The target is an acyl-CoA thioesterase from Pseudobutyrivibrio.

Target sequence: MSEELMEMLAESLNANEFVKYNHIVMDDIELTGATAHIDIVPETLNVLGIAHGGAHFTLADTCAGYTARADGRQYVTQQSNYYFLKGAKSGRITAKGKVVKRTRKFCIIDVEVTDDNGELVSKGTFDYYCVADHQ

Starting nanobody, numbered sequentially along the chain: QVQLQESGGGLVQAGGSLRLSCAASGSIYRILERGWYRQAPGKQRELLASINLFGAIKYADSVKDRFTISRDNAKNTVYLQINSLKPEDTAVYYCNSLIKLTPDSKENYWGQGTQVTVSS

A model of the two together, with the target as the first chain:
């Protein structure tokens, strides 16, 4: 990835109030996959005291979306299937995106979310539709 | 080889301010995170503030109202503005950076530290 593209993605992420609202921190973006995390706080918990399913999903969608955008194109989320596998009460959950397929019109990205012990807590597949060839 | 060089420390009276700087040099593929730590004699090194390459900032609760992290990516330099200094802020201040030397590797690098001494 070019330094210019990295700076543009960083500015986009910094301007994204929804990402900030959900306590999401991007760790790295590469063409092959991005990494992001949430440090669990009360605002990210459901009524059972574990990370909200919406927090898992939003973290994964953000991570996968920036994995897709690493090619310099604009995308929107088109569809996803997602599995919530294990509760996380505290600490950090970390999402890692992995490209399954890139085409002219779409990207398919797998995401796995793990806890501090490296155990899988959620996972899914996201399809992104390309809406512009440049950012 | 990567080197981090802190500067801007010194002796200051309580209530004063300093601006710390940390410049990174050497063979760098990508800097993932820049941070400021301090260590007083006999105490553990503590994280004060960090900023990642995407601009996400964290502060320790003890300093969030008085300290400000910023950076200049063109100069590979990170700053810590430290205001309303108290004698308990006396410590050696270190910068740390999480740096990739290659696309596939990353390590933390530390500077040598700069002394901040706050007199009452």
């Amino acid at each position: 990835m070019s330094e210019e593209l990295m700076e543009m993605l960083a500015e986009s992420l910094n301007a994204n109030e929804f990402v900030k609202y959900n306590h999401i921190v991007m760790d790295d973006i590469e063409l092959t996959g991005a990494t992001a995390h949430i440090d669990i706080v009360p605002e990210t918990l459901n009524v059972l005291g574990i990370a909200h399913g919406g927090a898992h999903f939003t973290l994964a969608d953000t991570c996968a979306g920036y994995t897709a955008r690493a090619d310099g194109r604009q995308y929107v989320t088109q569809q996803s299937n997602y599995y919530f596998l294990k509760g996380a009460k505290s600490g950090r959950i970390t999402a890692k995106g992995k490209v399954v397929k890139r085409t002219r019109k779409f990207c398919i990205i797998d995401v796995e979310v793990t806890d501090d012990n490296g155990e899988l807590v959620s996972k899914g597949t996201f399809d992104y539709y390309c809406v512009a060839d440049h950012q | 080889q990567v080197q981090l060089q802190e500067s801007g420390g010194g002796l200051v009276q309580a209530g004063g301010s300093l601006r710390l700087s940390c410049a990174a040099s050497g063979s760098i593929y990508r800097i993932l995170e820049r941070g400021w730590y301090r260590q007083a004699p006999g105490k553990q090194r503590e994280l004060l503030a960090s900023i990642n390459l995407f601009g996400a900032i964290k502060y320790a609760d003890s300093v969030k109202d008085r300290f400000t992290i910023s950076r200049d990516n063109a100069k590979n330099t990170v700053y810590l503005q430290i205001n309303s200094l108290k004698p308990e802020d006396t410590a050696v201040y270190y910068c740390n950076s999480l740096i990739k030397l290659t696309p596939d590797s990353k390590e933390n690098y530390w500077g040598q530290g700069t002394q901040v001494t706050v007199s009452s």

All structures and outcomes here are computational predictions, and no effect on binding has been measured by experiment.

## Mutant 1: positions 29 and 30

What does Tyr29Asp + Arg30Phe do in the nanobody's CDR1 loop? The mutant ranks worse than the starting design, which remains the incumbent, the best design so far. Neither original residue holds a steady contact with the target, yet the mutant cannot be placed with confidence. The contacts leave this unexplained.

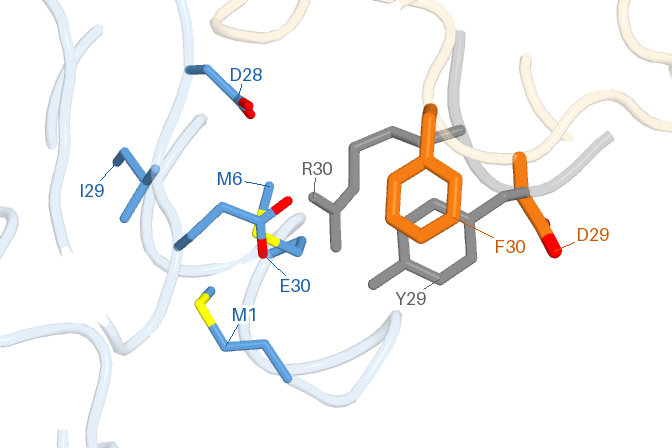
Tyr29Asp + Arg30Phe on the earlier pose, with old side chains gray, new ones orange, and target residues, including Asp28, Ile29 and Glu30, blue. These views use one predicted model apiece and draw its polar contacts as dashes; the discussion ignores those that don't recur across predictions.

## Mutant 2: positions 52 and 54

How does CDR2 take Asn52Arg + Phe54Val? The ranking is about level, and the incumbent stays. Phe54 lies against the target's helical Met6 and Ala10 and strand residues Met26 and Ile29. In a shifted pose, Val54 keeps all but Met26, adds Met1 and Leu9, and forms a backbone hydrogen bond with Ile29. Asn52 only grazes target Asp27, whereas Arg52 bonds to the Met1 backbone and rests on Met6, as binder Leu32 now does. These gains may offset the lost ring.

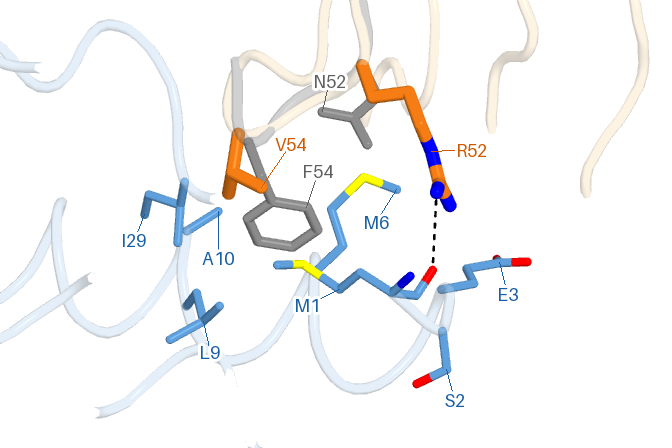
Asn52Arg + Phe54Val with target Met1, Met6, Leu9, Ala10 and Ile29.

## Mutant 3: position 29

Does Tyr29Phe, which removes just a hydroxyl, make a difference? This is a poorer predicted binder, with no reliable pose. The hydroxyl seems to matter, although the incumbent shows no steady target contact for Tyr29 that would say why.

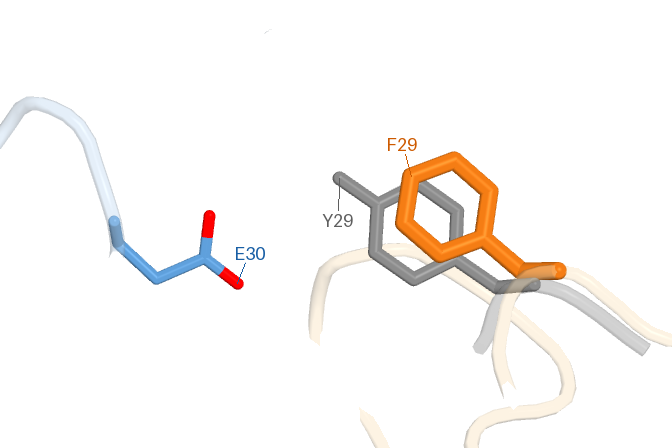
Tyr29Phe on the earlier pose, with target Glu30.

## Mutant 4: position 54

What happens with Phe54Arg alone? It ranks far worse, and its placement becomes uncertain. The target's Met6, Ala10, Met26 and Ile29 form a nonpolar patch, which probably suits a phenyl ring much better than a charged group that is costly to pull out of water.

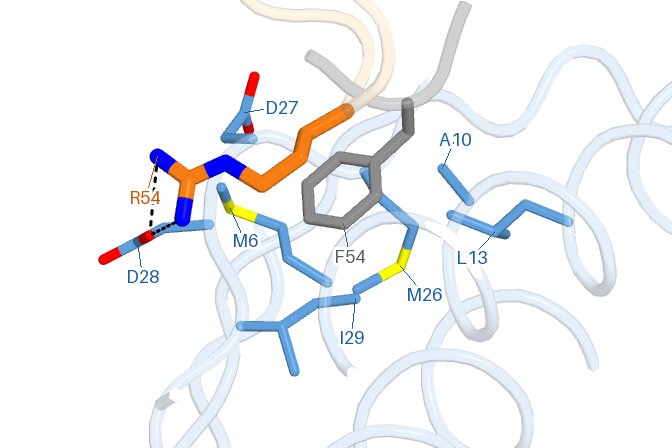
Phe54Arg with target Met6, Ala10, Met26 and Ile29.

## Mutant 5: CDR1 and CDR2

How does Tyr29Phe + Leu53Met + Phe54Gln + Lys58Arg fare? It is a far poorer predicted binder, without a dependable pose. In the incumbent, Leu53 only brushes target Met6 and Ala10, and Lys58 has no steady partner. Putting polar glutamine on the nonpolar patch is a plausible cause, but Tyr29Phe already hurts alone, so the blame cannot be assigned.

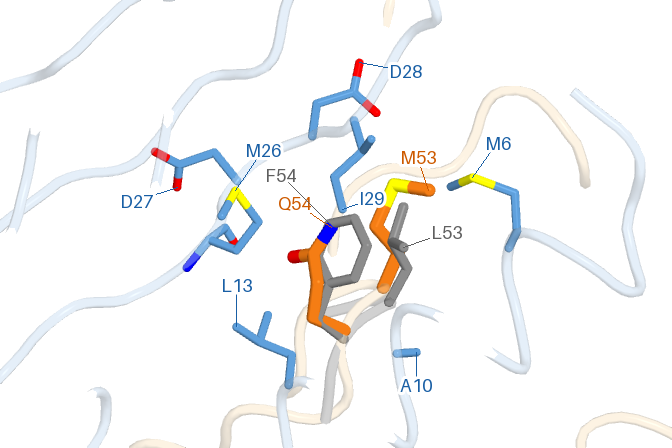
Leu53Met and Phe54Gln on the earlier pose, with target Met6, Ala10, Met26 and Ile29.

## Mutant 6: positions 30 and 98

What comes of two conservative substitutions, Arg30Lys + Leu98Val? The mutant ranks better and becomes the incumbent. Arg30 had no steady partner, but Lys30 forms a salt bridge with Glu11 on the target's helix, and binder Asn52 gains a hydrogen bond to the target's Asp27 backbone. Position 98 in CDR3 makes no steady target contact in either form. The new bridge may help, though neither substitution is tested alone.

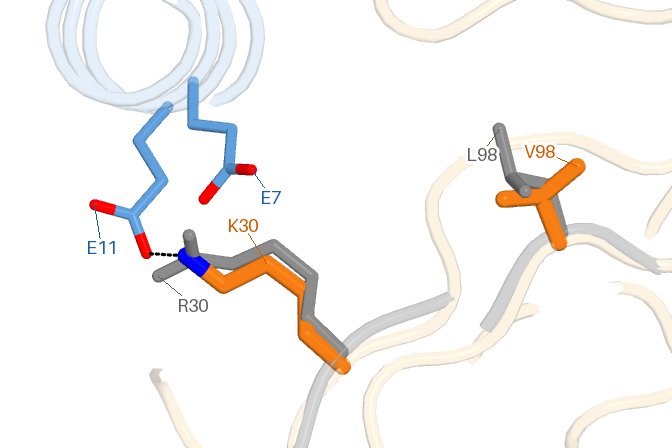
Arg30Lys + Leu98Val with target Glu7 and Glu11.

## Mutant 7: positions 54 and 100

And Phe54Trp + Lys100Leu? This pair ranks worse than the incumbent. Trp54 stays on the patch and hydrogen-bonds to target Asp28, but loses Leu13 and Met26, both of which Phe54 now touches. Leucine cannot keep the salt bridge from Lys100 to target Glu7. The pose shifts, parting binder Lys30 from Glu11 and binder Leu32 and Leu53 from Glu7. Either the larger ring or the lost charge could be responsible.

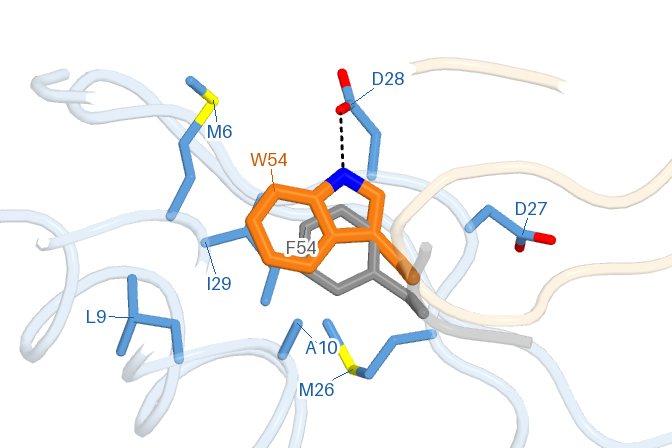
Phe54Trp with target Met6, Leu9, Ala10, Met26, Asp28 and Ile29.

## Mutant 8: position 106

What is the effect of Lys106Thr in CDR3? The result is a far better predicted binder, and it takes over as incumbent. Lys106 formed a salt bridge with target Glu3, while Thr106 has no steady contact. The nanobody shifts: its Lys30 trades Glu11 for the target's Asp28 and Glu30, its Lys100 joins the same acidic pair, and its Tyr29 packs against and hydrogen-bonds to Glu30. Binder Leu32 leaves Glu7 for Asp28, and Asn52 moves its hydrogen bond from the Asp27 backbone to that of Met26.

The old bridge may have held the nanobody in a less favorable position, so a contact that looks attractive locally need not help the whole interface.

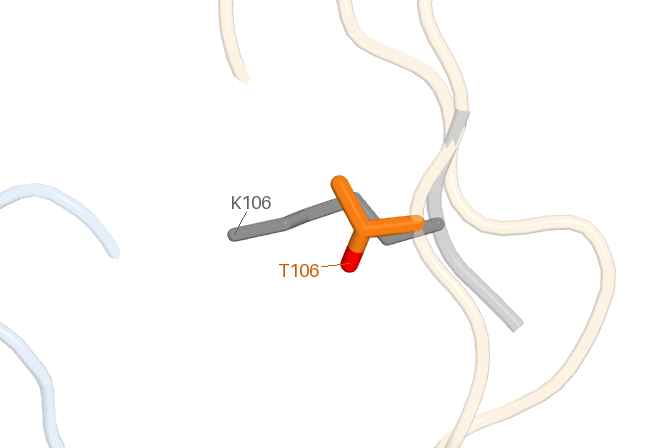
Lys106Thr, with no target residue close enough to be drawn.

## Mutant 9: positions 29 and 100

How do two arginines, Tyr29Arg + Lys100Arg, fare on this acidic surface? They rank far worse. Arg29 gives up tyrosine's hold on target Glu30 for a salt bridge with Glu7, and Arg100 leaves Asp28 and Glu30 to lie against Glu3. In the shifted pose, binder Lys30 also loses its links to the strand. Positive charge apparently helps only where it is well placed.

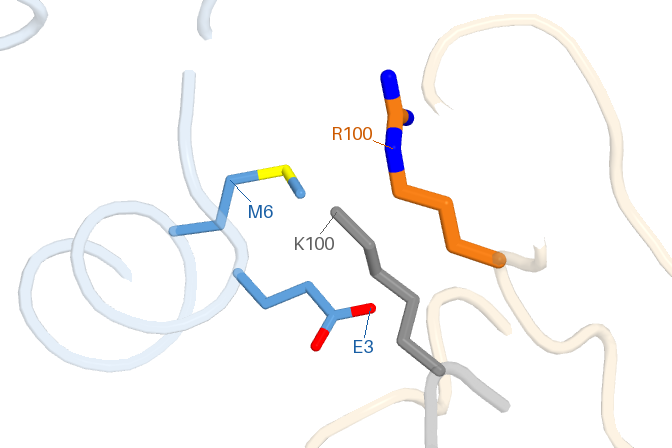
Lys100Arg with target Glu3 and Met6.

## Mutant 10: positions 32 and 58

What follows from Leu32Lys + Lys58Ala? The mutant is a far poorer predicted binder and has no convincing pose. Leu32 rested against target Asp28, which two binder lysines already engage, so another may crowd the site. Alanine also removes the salt bridge from Lys58 to target Asp39, a pairing made despite the like charge of nearby target Arg92. The two effects cannot be separated.

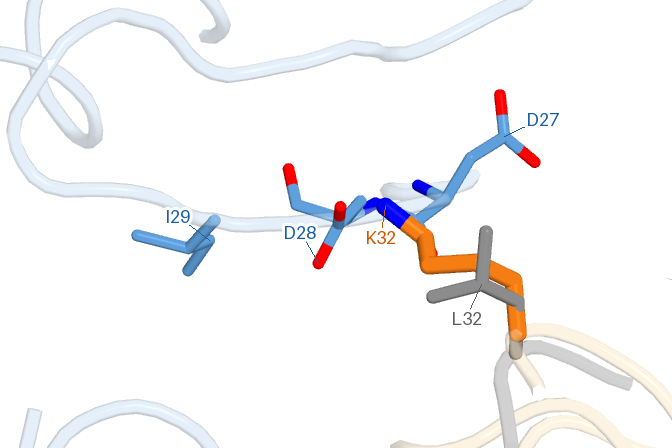
Leu32Lys on the earlier pose, with target Asp27, Asp28 and Ile29.

## Mutant 11: all three loops

Where does Leu32Phe + Phe54Leu + Ala56Lys + Pro103Val land? It ranks worse, in a different pose. Phe32 leaves target Asp28 for helical Ala10, Glu11 and Asn14. Leu54 keeps part of the nonpolar patch but loses, among other contacts, the backbone hydrogen bond to Asn14. Lys56 lies on target Met6 where alanine skimmed Val25, and Val103 loses proline's faint touch on Glu30. The new arrangement seems a poorer fit, with no single substitution clearly at fault.

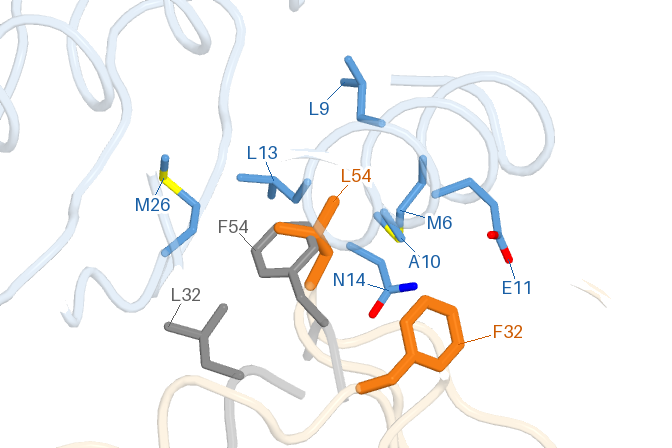
Leu32Phe and Phe54Leu with target Ala10, Glu11, Asn14 and Met26.

## Mutant 12: four contact residues

What about Tyr29Trp + Lys30Asn + Asn52Asp + Phe54Met? Predicted binding is far poorer, and no trustworthy pose emerges. Asn30 lacks the charge that paired with target Asp28 and Glu30, and Trp29 lacks tyrosine's hydroxyl. Asp52 cannot donate a side-chain hydrogen bond as asparagine can, and Met54 replaces a rigid ring with a flexible chain. Any of these could contribute.

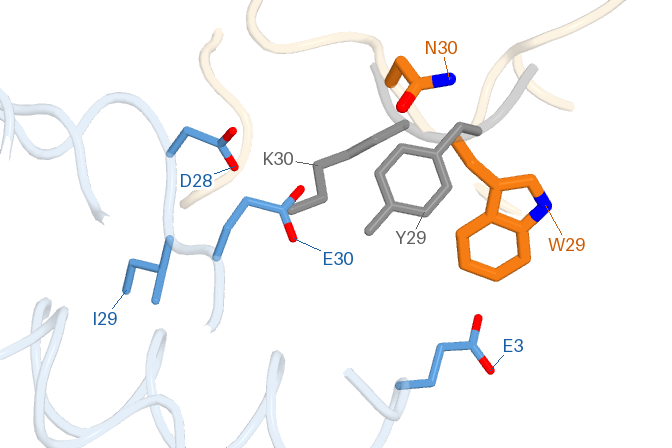
Tyr29Trp and Lys30Asn on the earlier pose, with target Asp28, Ile29 and Glu30.

## Mutant 13: position 54 again

What if Phe54Gly removes the side chain altogether? This mutant ranks far worse and cannot be docked with confidence. Phe54 spans the target's Met6, Ala10, Leu13 and Met26 through Ile29. Glycine offers nothing to fill that space and loosens the loop, which supports reading position 54 as an anchor.

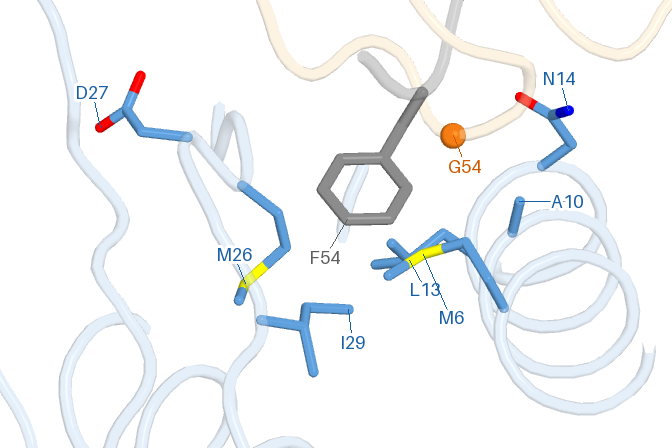
Phe54Gly with target Met6, Ala10, Leu13, Met26 and Ile29.

## Mutant 14: across CDR1 and CDR2

How does Tyr29Pro + Leu32Val + Leu53Phe + Lys58Arg compare? It is a far poorer predicted binder. Phe53 extends leucine's contact with target Met6 to Glu7 and Ala10, but the pose shifts. Pro29 and Val32 lose target Glu30 and Asp28 and merely graze Glu3 and Met6, Arg58 misses Asp39, and binder Lys30 lets go of the strand. Extra helix contact does not appear to repay these losses.

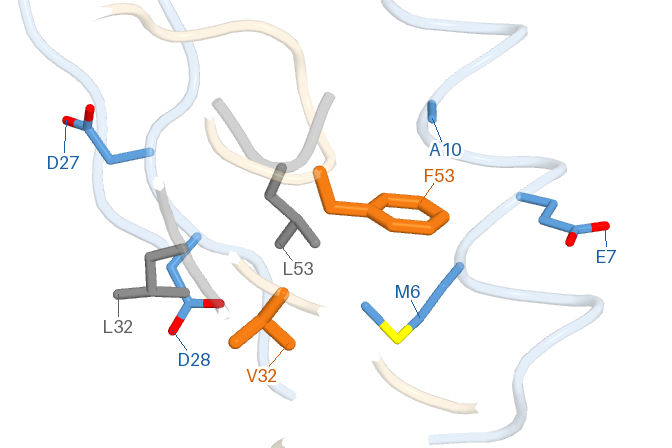
Leu32Val and Leu53Phe with target Met6, Glu7, Ala10 and Asp28.

## Mutant 15: CDR2 and position 108

What does Leu53Ile + Phe54Tyr + Gly55Arg + Asn108Thr bring? It ranks better and replaces the incumbent. Ile53 keeps leucine's contact with target Met6. Tyr54 gives up Met6 and Asp27 but holds the rest of the site and adds a hydrogen bond to the target's Ile29 backbone. Arg55 forms a salt bridge with target Glu7 where glycine had no partner, while position 108 has no steady contact before or after. The two new polar links are plausible contributors, though neither is isolated.

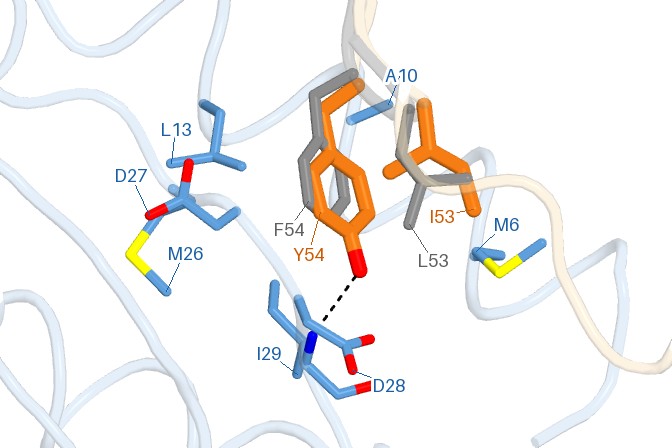
Leu53Ile and Phe54Tyr with target Met6, Ala10, Leu13, Met26 and Ile29.

## The resulting design

Mutant 15 is the best overall, ranking far better than the start with a confidently modeled interface. It carries Arg30Lys + Leu53Ile + Phe54Tyr + Gly55Arg + Leu98Val + Lys106Thr + Asn108Thr.

Final sequence: QVQLQESGGGLVQAGGSLRLSCAASGSIYKILERGWYRQAPGKQRELLASINIYRAIKYADSVKDRFTISRDNAKNTVYLQINSLKPEDTAVYYCNSVIKLTPDSTETYWGQGTQVTVSS

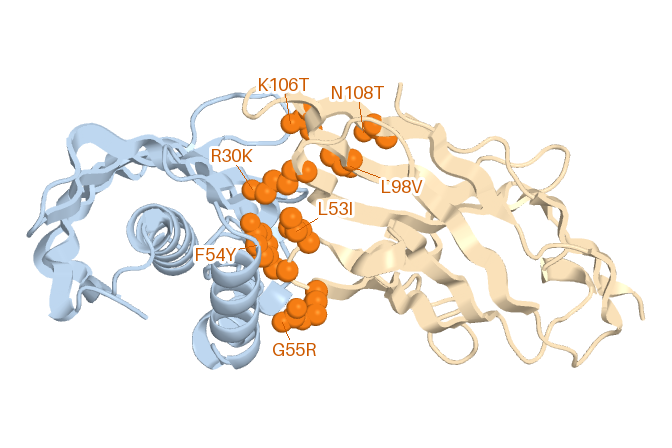
The final complex, with the target pale blue, the nanobody pale orange, and side chains that differ from the start as orange spheres.

## What this target wants

The predictions favor phenylalanine or tyrosine at binder position 54, on the nonpolar patch of target Ala10, Leu13, Met26 and Ile29, with an aliphatic residue at 53 against Met6. They also favor a firm hold on the target's acidic strand: binder Lys30 and Lys100 pair with Asp28 and Glu30, Tyr29 bonds to Glu30, Leu32 rests on Asp28, and Asn52 bonds to the Met26 backbone. Binder Arg55 and Lys58 add salt bridges to target Glu7 and Asp39. Most of these preferences rest on combined substitutions.

The models argue against arginine or glycine at binder position 54, against replacing Tyr29, and against lysine at 106, where threonine does far better. More broadly, they disfavor changes that draw the nanobody off the target's Asp28 and Glu30, even when new contacts form elsewhere.